Editing a nanobody against a Bacteroides phosphoesterase domain

The surface this nanobody covers is a set of short strands and their adjoining loops, bordered by helices, with aromatic, small polar and charged side chains close together. It belongs to a calcineurin-like phosphoesterase domain-containing protein from Bacteroides.

Target sequence: MRYYLEYKMNHSNTFSLSFPEAKTIIVSGDIHGDFNQLVFKLCIQYKLTDTLLIVAGDCGFGFEKKEYYEQMVRRNTKRMNQANNWIVFVRGNHDNPVYFEGTTFSYKRFIAVPDYTILQACNHSILCVGGAISIDRNYRINE

Starting nanobody: QVQLQESGGGLVQPGGSLRLSCAASGTDFEFRSMGWYRQAPGKERELVASIIPDVGSKYAESVEGRFTISRDNVKNTLYLQMNSLKPEDTAMYYCRDDPEESWGQGTQVTVSS

Here is the predicted structure of the unmutated complex.
Amino acid sequence: MRYYLEYKMNHSNTFSLSFPEAKTIIVSGDIHGDFNQLVFKLCIQYKLTDTLLIVAGDCGFGFEKKEYYEQMVRRNTKRMNQANNWIVFVRGNHDNPVYFEGTTFSYKRFIAVPDYTILQACNHSILCVGGAISIDRNYRINE
Amino acid sequence: QVQLQESGGGLVQPGGSLRLSCAASGTDFEFRSMGWYRQAPGKERELVASIIPDVGSKYAESVEGRFTISRDNVKNTLYLQMNSLKPEDTAMYYCRDDPEESWGQGTQVTVSS
């Protein structure tokens, strides 16, 4: 907590994202580029709503052209919006880090965040840290 | 294709205010992050402010507390409210559709006595 507060004060230009309508936080591991399947599971198979899904493992960014990921967003945005769901991607070891620079891949319902981004949801503050040399400490639901 | 048109620039005295507008045409405005960038003569283009719909915004340290980014999804328009303007804010200001990497043509802001 103290480190988080001091970091936030010292990095005022870092994203701090708020999801006040989220009622549930789910943390997922590796999806390995199966973005459409992830949306299908979240919205159709499990019929979750008002959910912030955090992908805290290898996402699969950089194995296709950028247009592929843009089409994935375009294909799935209406469904995600109707369900009031969000997916936040935290950089995995094998992801192309260009996608996680803060503006490169940022949409209303699909957001790839840089390291040290802070998410506010369900009365939790969640610090996002990825990469091979980081301490892989993901916040759990109800922490 | 996204087309972006900035307006609202001009000459203003130090301490003054301006409001920039960026009219966007194309699909998906309400779902895309947008940003304002600026470029002073002889300098590289820099991020001023960025907004992700409904979840957050980010500001350059030099403008935080003075500038406010906002959006209107009915009018498909991005705004930058600039208060307490300083001479160092003098630059060409650009609107950007960040994921599309599309730029407007810019609007000049000049802060001078």
């Amino acid at each position: 907590m103290r480190y988080y507060l001091e970091y936030k004060m010292n990095h005022s230009n870092t994203f701090s994202l708020s999801f006040p309508e989220a009622k549930t936080i789910i943390v997922s591991g590796d999806i390995h580029g199966d973005f459409n399947q992830l949306v299908f599971k979240l919205c159709i198979q499990y019929k979750l709503t008002d959910t912030l899904l955090i992908v805290a493992g290898d996402c699969g960014f950089g194995f296709e052209k950028k247009e592929y990921y843009e089409q994935m967003v375009r294909r799935n945005t209406k469904r995600m919006n109707q369900a009031n769901n969000w997916i936040v991607f935290v950089r995995g070891n094998h992801d192309n880090p260009v996608y996680f620079e803060g503006t490169t891949f940022s949409y209303k319902r699909f957001i790839a965040v840089p390291d040290y981004t802070i998410l506010q949801a369900c009365n939790h503050s969640i610090l996002c840290v990825g990469g091979a040399i980081s301490i892989d400490r993901n916040y759990r639901i109800n922490e | 294709q996204v087309q972006l048109q900035e307006s609202g620039g001009g000459l203003v005295q130090p301490g003054g205010s301006l409001r920039l507008s960026c009219a966007a045409s194309g699909t998906d405005f309400e779902f895309r992050s947008m940003g304002w960038y600026r470029q002073a003569p002889g300098k590289e283009r820099e991020l001023v402010a960025s907004i992700i719909p409904d979840v957050g915004s980010k500001y350059a340290e030099s403008v935080e507390g003075r500038f406010t980014i906002s959006r209107d999804n009915v009018k498909n328009t991005l705004y930058l409210q600039m208060n307490s303007l300083k001479p160092e804010d003098t630059a060409m200001y650009y609107c950007r559709d960040d994921p599309e990497e599309s730029w407007g043509q810019g609007t000049q802001v000049t802060v001078s006595s």

Residues are numbered sequentially along each chain, without an antibody numbering scheme. At the start, the binder's CDR1 lies along target Ser106 to Lys108 and reaches the helix carrying Thr77 and Asn81. CDR2 covers the target's Phe15 to Phe19 stretch, along with Ile111 and Lys108, while CDR3 meets target Thr103, Tyr107 and Lys66. Every structure and outcome here is computed, and nothing has been measured in a laboratory. Each trial edits the running best and is compared with it.

1. The predicted affinity of the Phe31Gln variant, set against the starting design, comes out ahead. In CDR1, the binder's phenylalanine rests against target Thr77, Asn81 and Lys108. Glutamine keeps the Thr77 contact and the backbone hydrogen bond with Lys108, and adds a hydrogen bond to Asn81, although binder Ser33 loses a bond to the backbone of target Ser106. This patch is largely polar, so an amide plausibly suits it better than a ring that can form no conventional hydrogen bonds. The edit is carried forward.

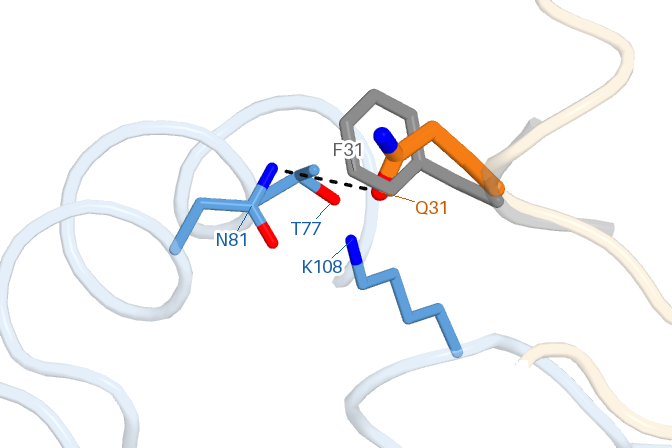
Phe31Gln beside target Thr77, Asn81 and Lys108, with the old side chain in gray, the new one in orange and the target's residues in blue. Throughout, dashed lines are the polar contacts of just the one model drawn; a bond that most other predictions lack is treated as absent in the text.

2. For Val55Met + Pro99Leu, the model reports severely impaired binding. Binder Val55, in CDR2, pairs its backbone with target Ser18 and touches Phe19, while Pro99, in CDR3, lies against target Tyr107 and hydrogen bonds through its backbone to Lys66. The variant cannot be placed reliably, so its contacts are unknown. Both replacements are longer and more flexible, and either could unsettle a close fit. Neither is kept.

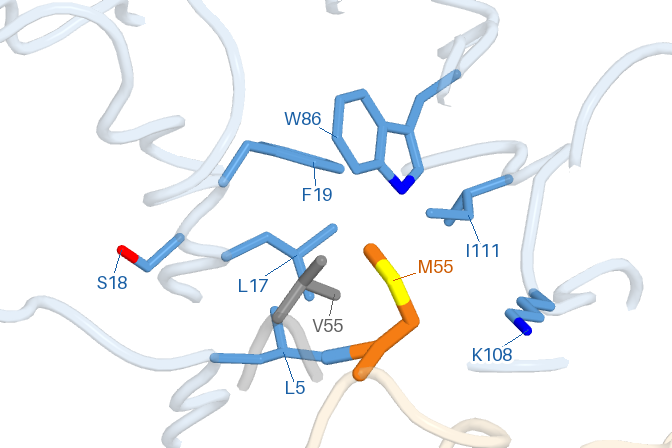
Val55Met, with target residues including Leu17, Ser18, Phe19 and Ile111.

3. With Asp98Tyr, the predicted interaction is badly undermined. The binder's aspartate sits in CDR3 against target Thr103, and with tyrosine there the model finds no dependable arrangement of the complex. A large ring may be hard to accommodate in this design, but there are no new contacts with which to check that idea. Asp98 stays.

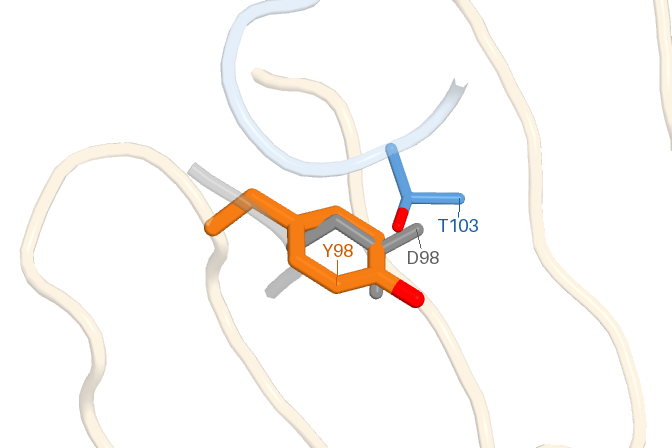
Asp98Tyr next to target Thr103.

4. The modelled affinity of the Pro99Thr variant falls far behind the running best. No trustworthy binding geometry emerges to replace the proline's contacts with target Tyr107 and Lys66. Proline restricts its own backbone and offers a compact nonpolar ring to an aromatic neighbour, whereas threonine frees the backbone and brings a hydroxyl. Since this edit stands alone, it suggests that CDR3 relies on the proline's shape, and the proline is retained.

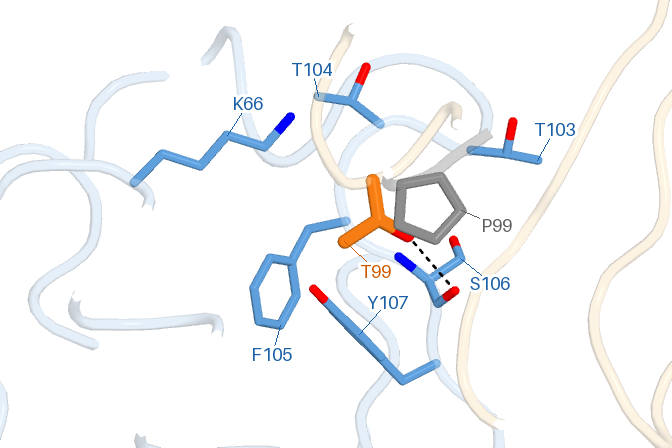
Pro99Thr, with target Lys66 and the stretch from Thr103 to Tyr107.

5. The prediction for Pro99Gln + Glu101Pro is greatly impaired binding. Binder Gln99 still lies against target Tyr107 and forms hydrogen bonds to it and to the backbone of Thr103 and Thr104. However, the proline's bond to target Lys66 is gone, as is the salt bridge from binder Glu101 to that lysine, and Pro101 makes no lasting contact. Binder Ser33 also loses its backbone pairing with target Ser106. The new hydrogen bonds apparently cannot make up for these losses, though the blame cannot be divided between the edits. Both are dropped.

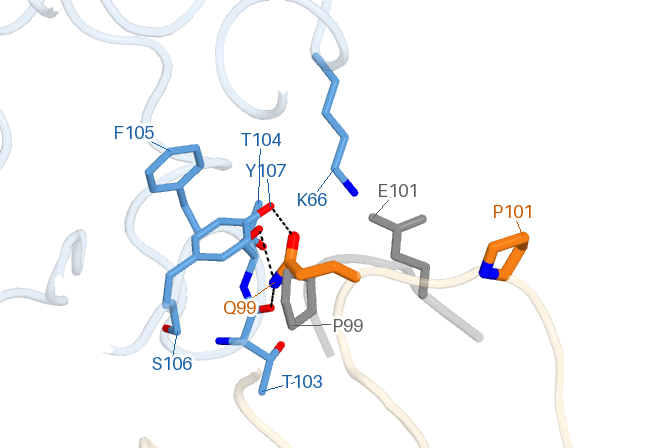
Pro99Gln + Glu101Pro, with target Lys66 and Thr103 to Tyr107.

6. With Ser50Asp, the modelled interaction is seriously weakened. The binder's serine, in CDR2, only grazes target Phe15 and Thr103. Aspartate makes fuller contact with Thr103, and binder Ser33 regains its bond to the backbone of Ser106, so the contacts do not explain the result. One possibility is that a carboxylate pays heavily to shed water here, with no positive partner on the target to compensate. Ser50 stays.

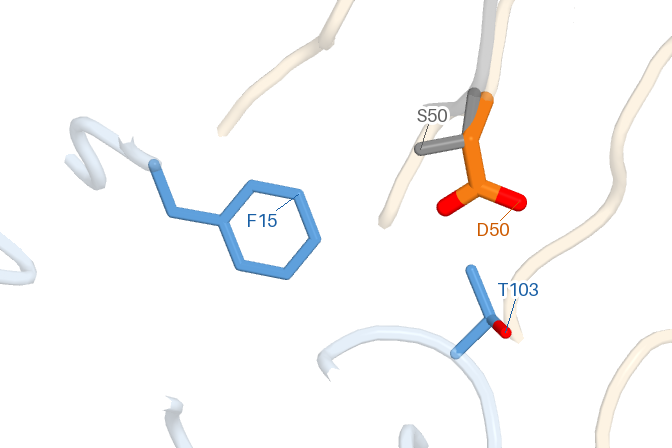
Ser50Asp near target Phe15 and Thr103.

7. The Arg32Asn + Ser33Gly variant comes out ahead of the running best in predicted affinity. Binder Arg32 only brushes target Ser106, Tyr107 and Lys108, and in the starting design it lies near the like-charged target Arg74. The shorter, neutral asparagine settles against Tyr107. Gly33 gives up the serine's side-chain contact with Ser106 but keeps the backbone pairing, and binder Asp54 draws closer to target Lys108. Less charge repulsion and a snugger approach of CDR1 are both reasonable explanations, and neither edit can be credited separately. Both are carried forward.

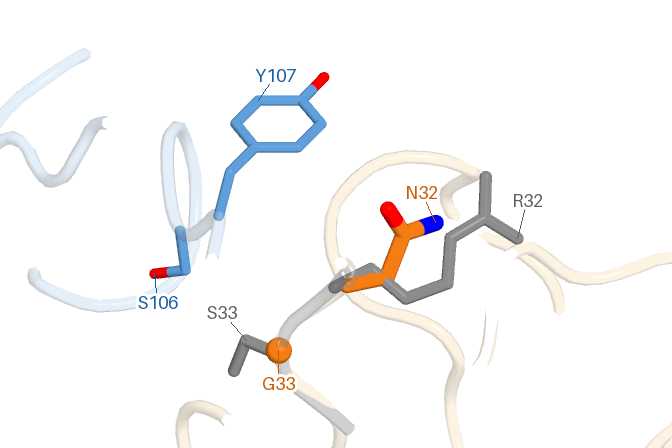
Arg32Asn + Ser33Gly beside target Ser106 and Tyr107.

8. For Gln31Tyr + Gly33Ser, the model points to impaired binding. By now binder Gln31 touches target Thr77 and pairs its backbone with Lys108, but no longer shows the bond to Asn81. Tyrosine keeps those contacts and adds packing with Asn81 and Lys108, Ser33 restores side-chain contact with Ser106, and binder Val55 gains target Leu17 and Ile111. These added contacts leave the decline unexplained. The result agrees with the earlier preference for glutamine over an aromatic ring, but the serine could equally be responsible. The running best is unchanged.

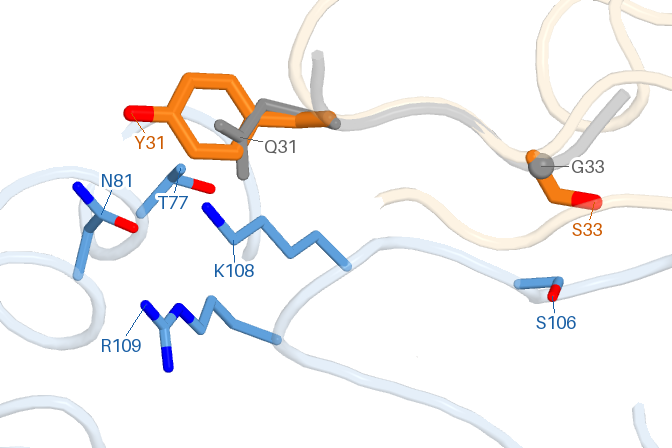
Gln31Tyr + Gly33Ser, with target residues including Thr77, Asn81, Ser106 and Lys108.

9. Asp54Thr + Glu101Tyr is predicted to undermine the interaction severely. Binder Asp54 and Glu101 form salt bridges with target Lys108 and Lys66, respectively. Thr54 only skims Ser18, Trp86 and Lys108, while Tyr101 lies against Lys66 and Thr104 and hydrogen bonds to the latter. Binder Val55 also picks up target Leu17. Removing both charge pairs is the likeliest cause, since neutral hydroxyls are weak substitutes for carboxylates beside lysines, although the worth of each bridge alone is unknown. Both acidic residues are kept.

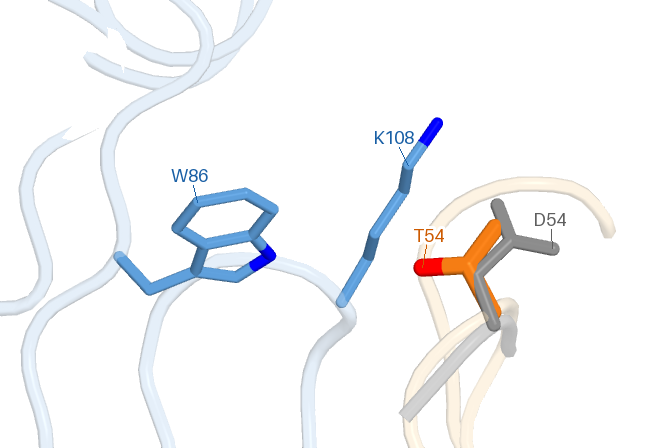
Asp54Thr near target Trp86 and Lys108.

10. The computed affinity of the Asn32Leu + Gly33Leu variant lands far behind the running best. Binder Asn32 lies against target Tyr107, and Gly33 pairs its backbone with Ser106, but with two leucines the model cannot settle on a binding mode. Backbone pairing requires the chains to approach closely, so a bulky side chain at position 33 may hold them apart. The loss of the amide at position 32 could also contribute. The pair is discarded.

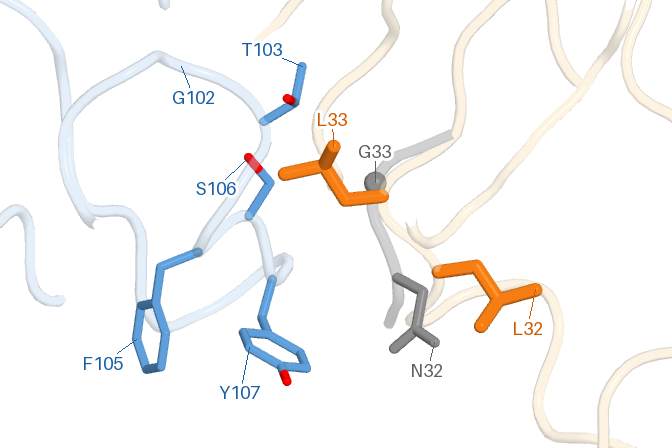
Asn32Leu + Gly33Leu laid onto the earlier design's pose, with target residues including Thr103, Phe105, Ser106 and Tyr107.

11. The model's verdict on Gly56Lys is sharply impaired binding. This CDR2 glycine makes only glancing contact with target Ser16 and Leu17, yet the lysine variant has no credible placement on the target. Glycine can adopt backbone angles that are costly for other residues, and here it may shape the turn that presents binder Val55 to target Ser18. Lysine's length or charge could also interfere. Gly56 stays, a reminder that a residue with little contact is not necessarily free to change.

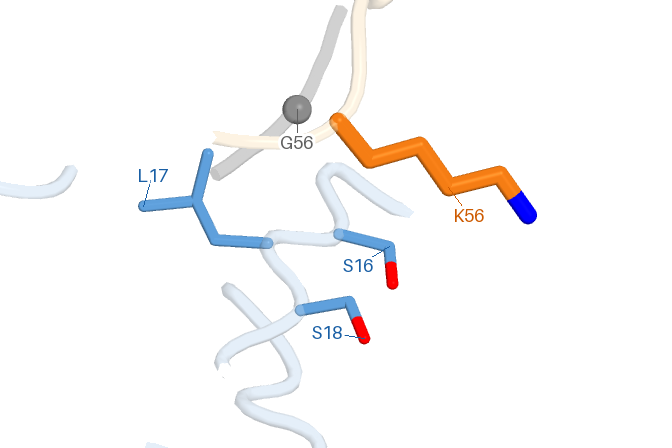
Gly56Lys beside target Ser16, Leu17 and Ser18.

12. With Val55Tyr, the predicted interaction is largely undone. The binder's valine touches target Phe19 while its backbone pairs with Ser18, and the tyrosine variant yields no reliable complex. Valine is compact and favors the extended backbone used in strand pairing, whereas a much larger side chain probably crowds the site. That reading also fits the methionine in trial 2, although that edit did not come alone. Val55 is retained.

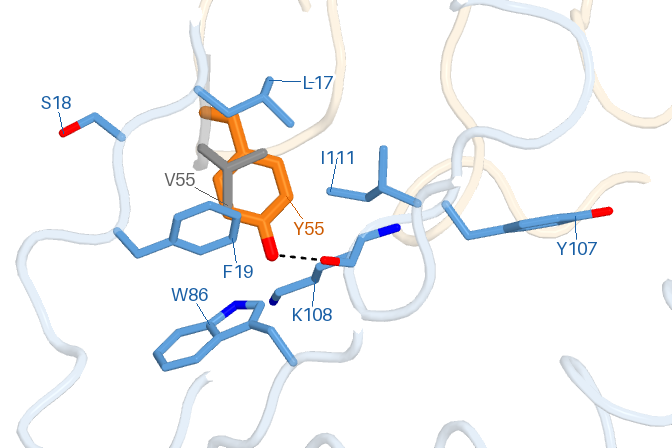
Val55Tyr, with target residues including Leu17, Ser18, Phe19 and Trp86.

13. Set against the running best, the Asp98Asn variant comes out ahead in predicted affinity. Both binder side chains rest against target Thr103, so the contacts show no reason for the gain. Asparagine has nearly the same shape as aspartate but no charge, and the aspartate has no salt bridge to the target. A neutral amide may therefore be cheaper to withdraw from water at this spot. The edit is carried forward.

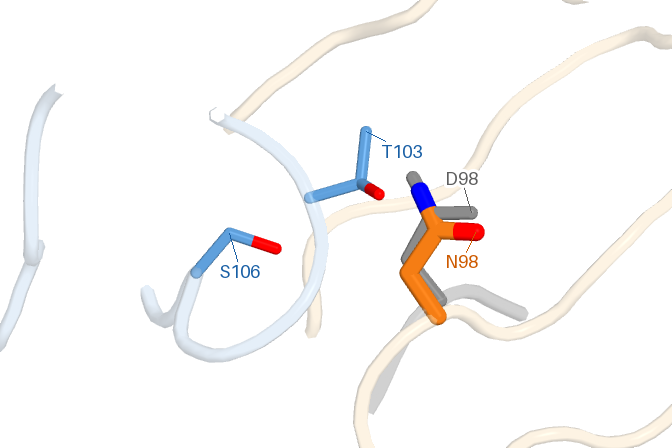
Asp98Asn near target Thr103 and Ser106.

14. For Asn98Tyr, modelled binding is impaired. Unlike in trial 3, where CDR1 was different, the tyrosine variant can be placed, and it keeps the contact with target Thr103. However, binder Asn32 loses its contact with Tyr107, and Pro99 loses its backbone bond to Lys66. Tyrosine is neutral too, so its bulk is the likelier problem, perhaps displacing nearby parts of the binder. Asn98 stays.

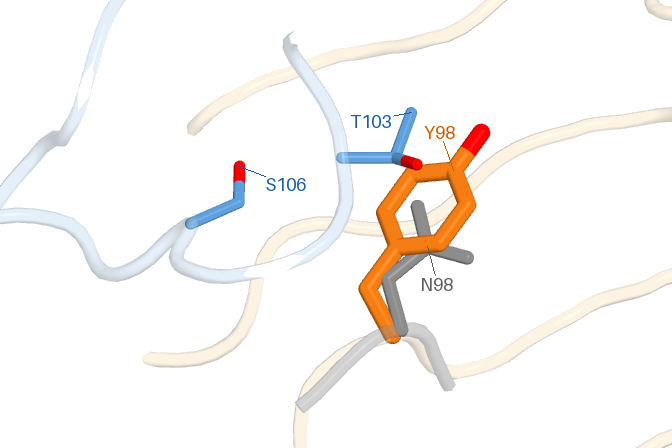
Asn98Tyr near target Thr103 and Ser106.

15. With Asn98His, the predicted interaction is essentially undisturbed. Histidine keeps the contact with target Thr103, and although binder Asn32 again loses Tyr107, the bond from Pro99 to Lys66 survives. Being polar, mostly uncharged and smaller than tyrosine, histidine seems to fall within what this position tolerates. It offers no clear gain, so the running best keeps asparagine.

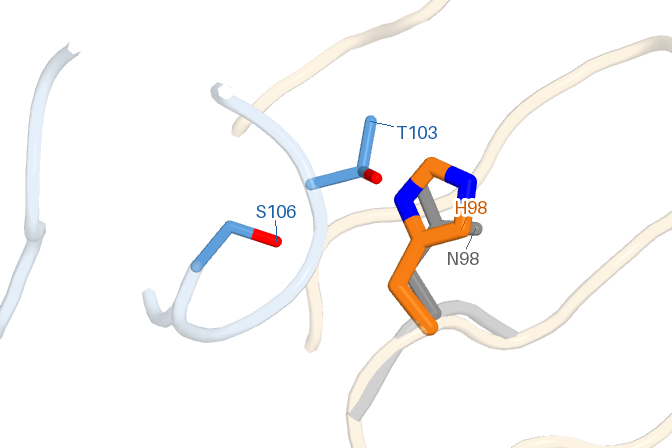
Asn98His near target Thr103 and Ser106.

16. The expected affinity of the Pro99Val variant comes out behind the running best. Valine preserves the contact with target Tyr107 but loses the backbone bond to Lys66, while binder Asn32 and Asp54 lose their packing with Tyr107 and Lys108, respectively. A small nonpolar side chain thus seems to reproduce only part of proline's role. Every variant lacking this proline fares worse, consistent with its ring holding CDR3 in shape. Pro99 is retained.

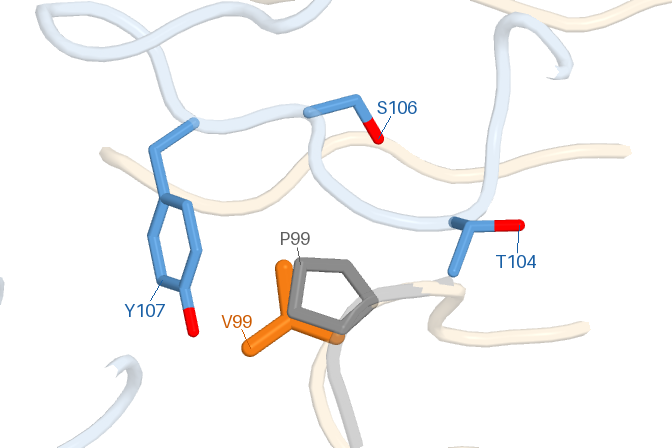
Pro99Val, with target Thr104, Ser106 and Tyr107.

The best design overall is the one from trial 13, carrying Phe31Gln + Arg32Asn + Ser33Gly + Asp98Asn. It is predicted to bind far better than the starting nanobody, and its interface is modelled with confidence.

Final sequence: QVQLQESGGGLVQPGGSLRLSCAASGTDFEQNGMGWYRQAPGKERELVASIIPDVGSKYAESVEGRFTISRDNVKNTLYLQMNSLKPEDTAMYYCRDNPEESWGQGTQVTVSS

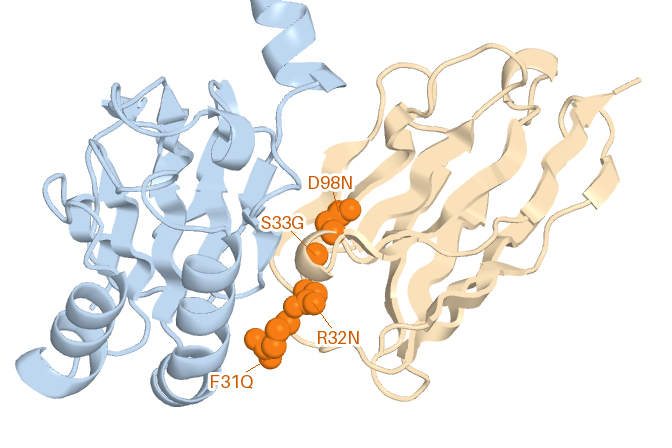
The final complex, with the target in pale blue, the binder in pale orange and the side chains that differ from the start as orange spheres.

Against this target, the predictions favor close backbone pairing supported by modest side chains. Binder positions 31, 33 and 55 pair with target Lys108, Ser106 and Ser18, respectively. The preferred residues are glutamine at 31, asparagine and glycine as a pair at 32 and 33, and a compact valine at 55 followed by glycine at 56. Binder Ile52, Pro53 and Lys58 add packing against target Phe15, Ser106, Ile111 and Lys108, though no trial tests them.

The predictions also favor keeping acidic residues at binder positions 54 and 101, opposite target Lys108 and Lys66, with the caveat that neither is edited alone. Position 99 does best as proline against target Tyr107, and position 98 as a neutral, polar residue of moderate size against Thr103. They disfavor unpaired negative charge at 50 or 98, tyrosine at 55 or 98, leucines together at 32 and 33, and lysine at 56. Added contacts are a poor guide on this surface, since several variants gain them and are still predicted to bind less well.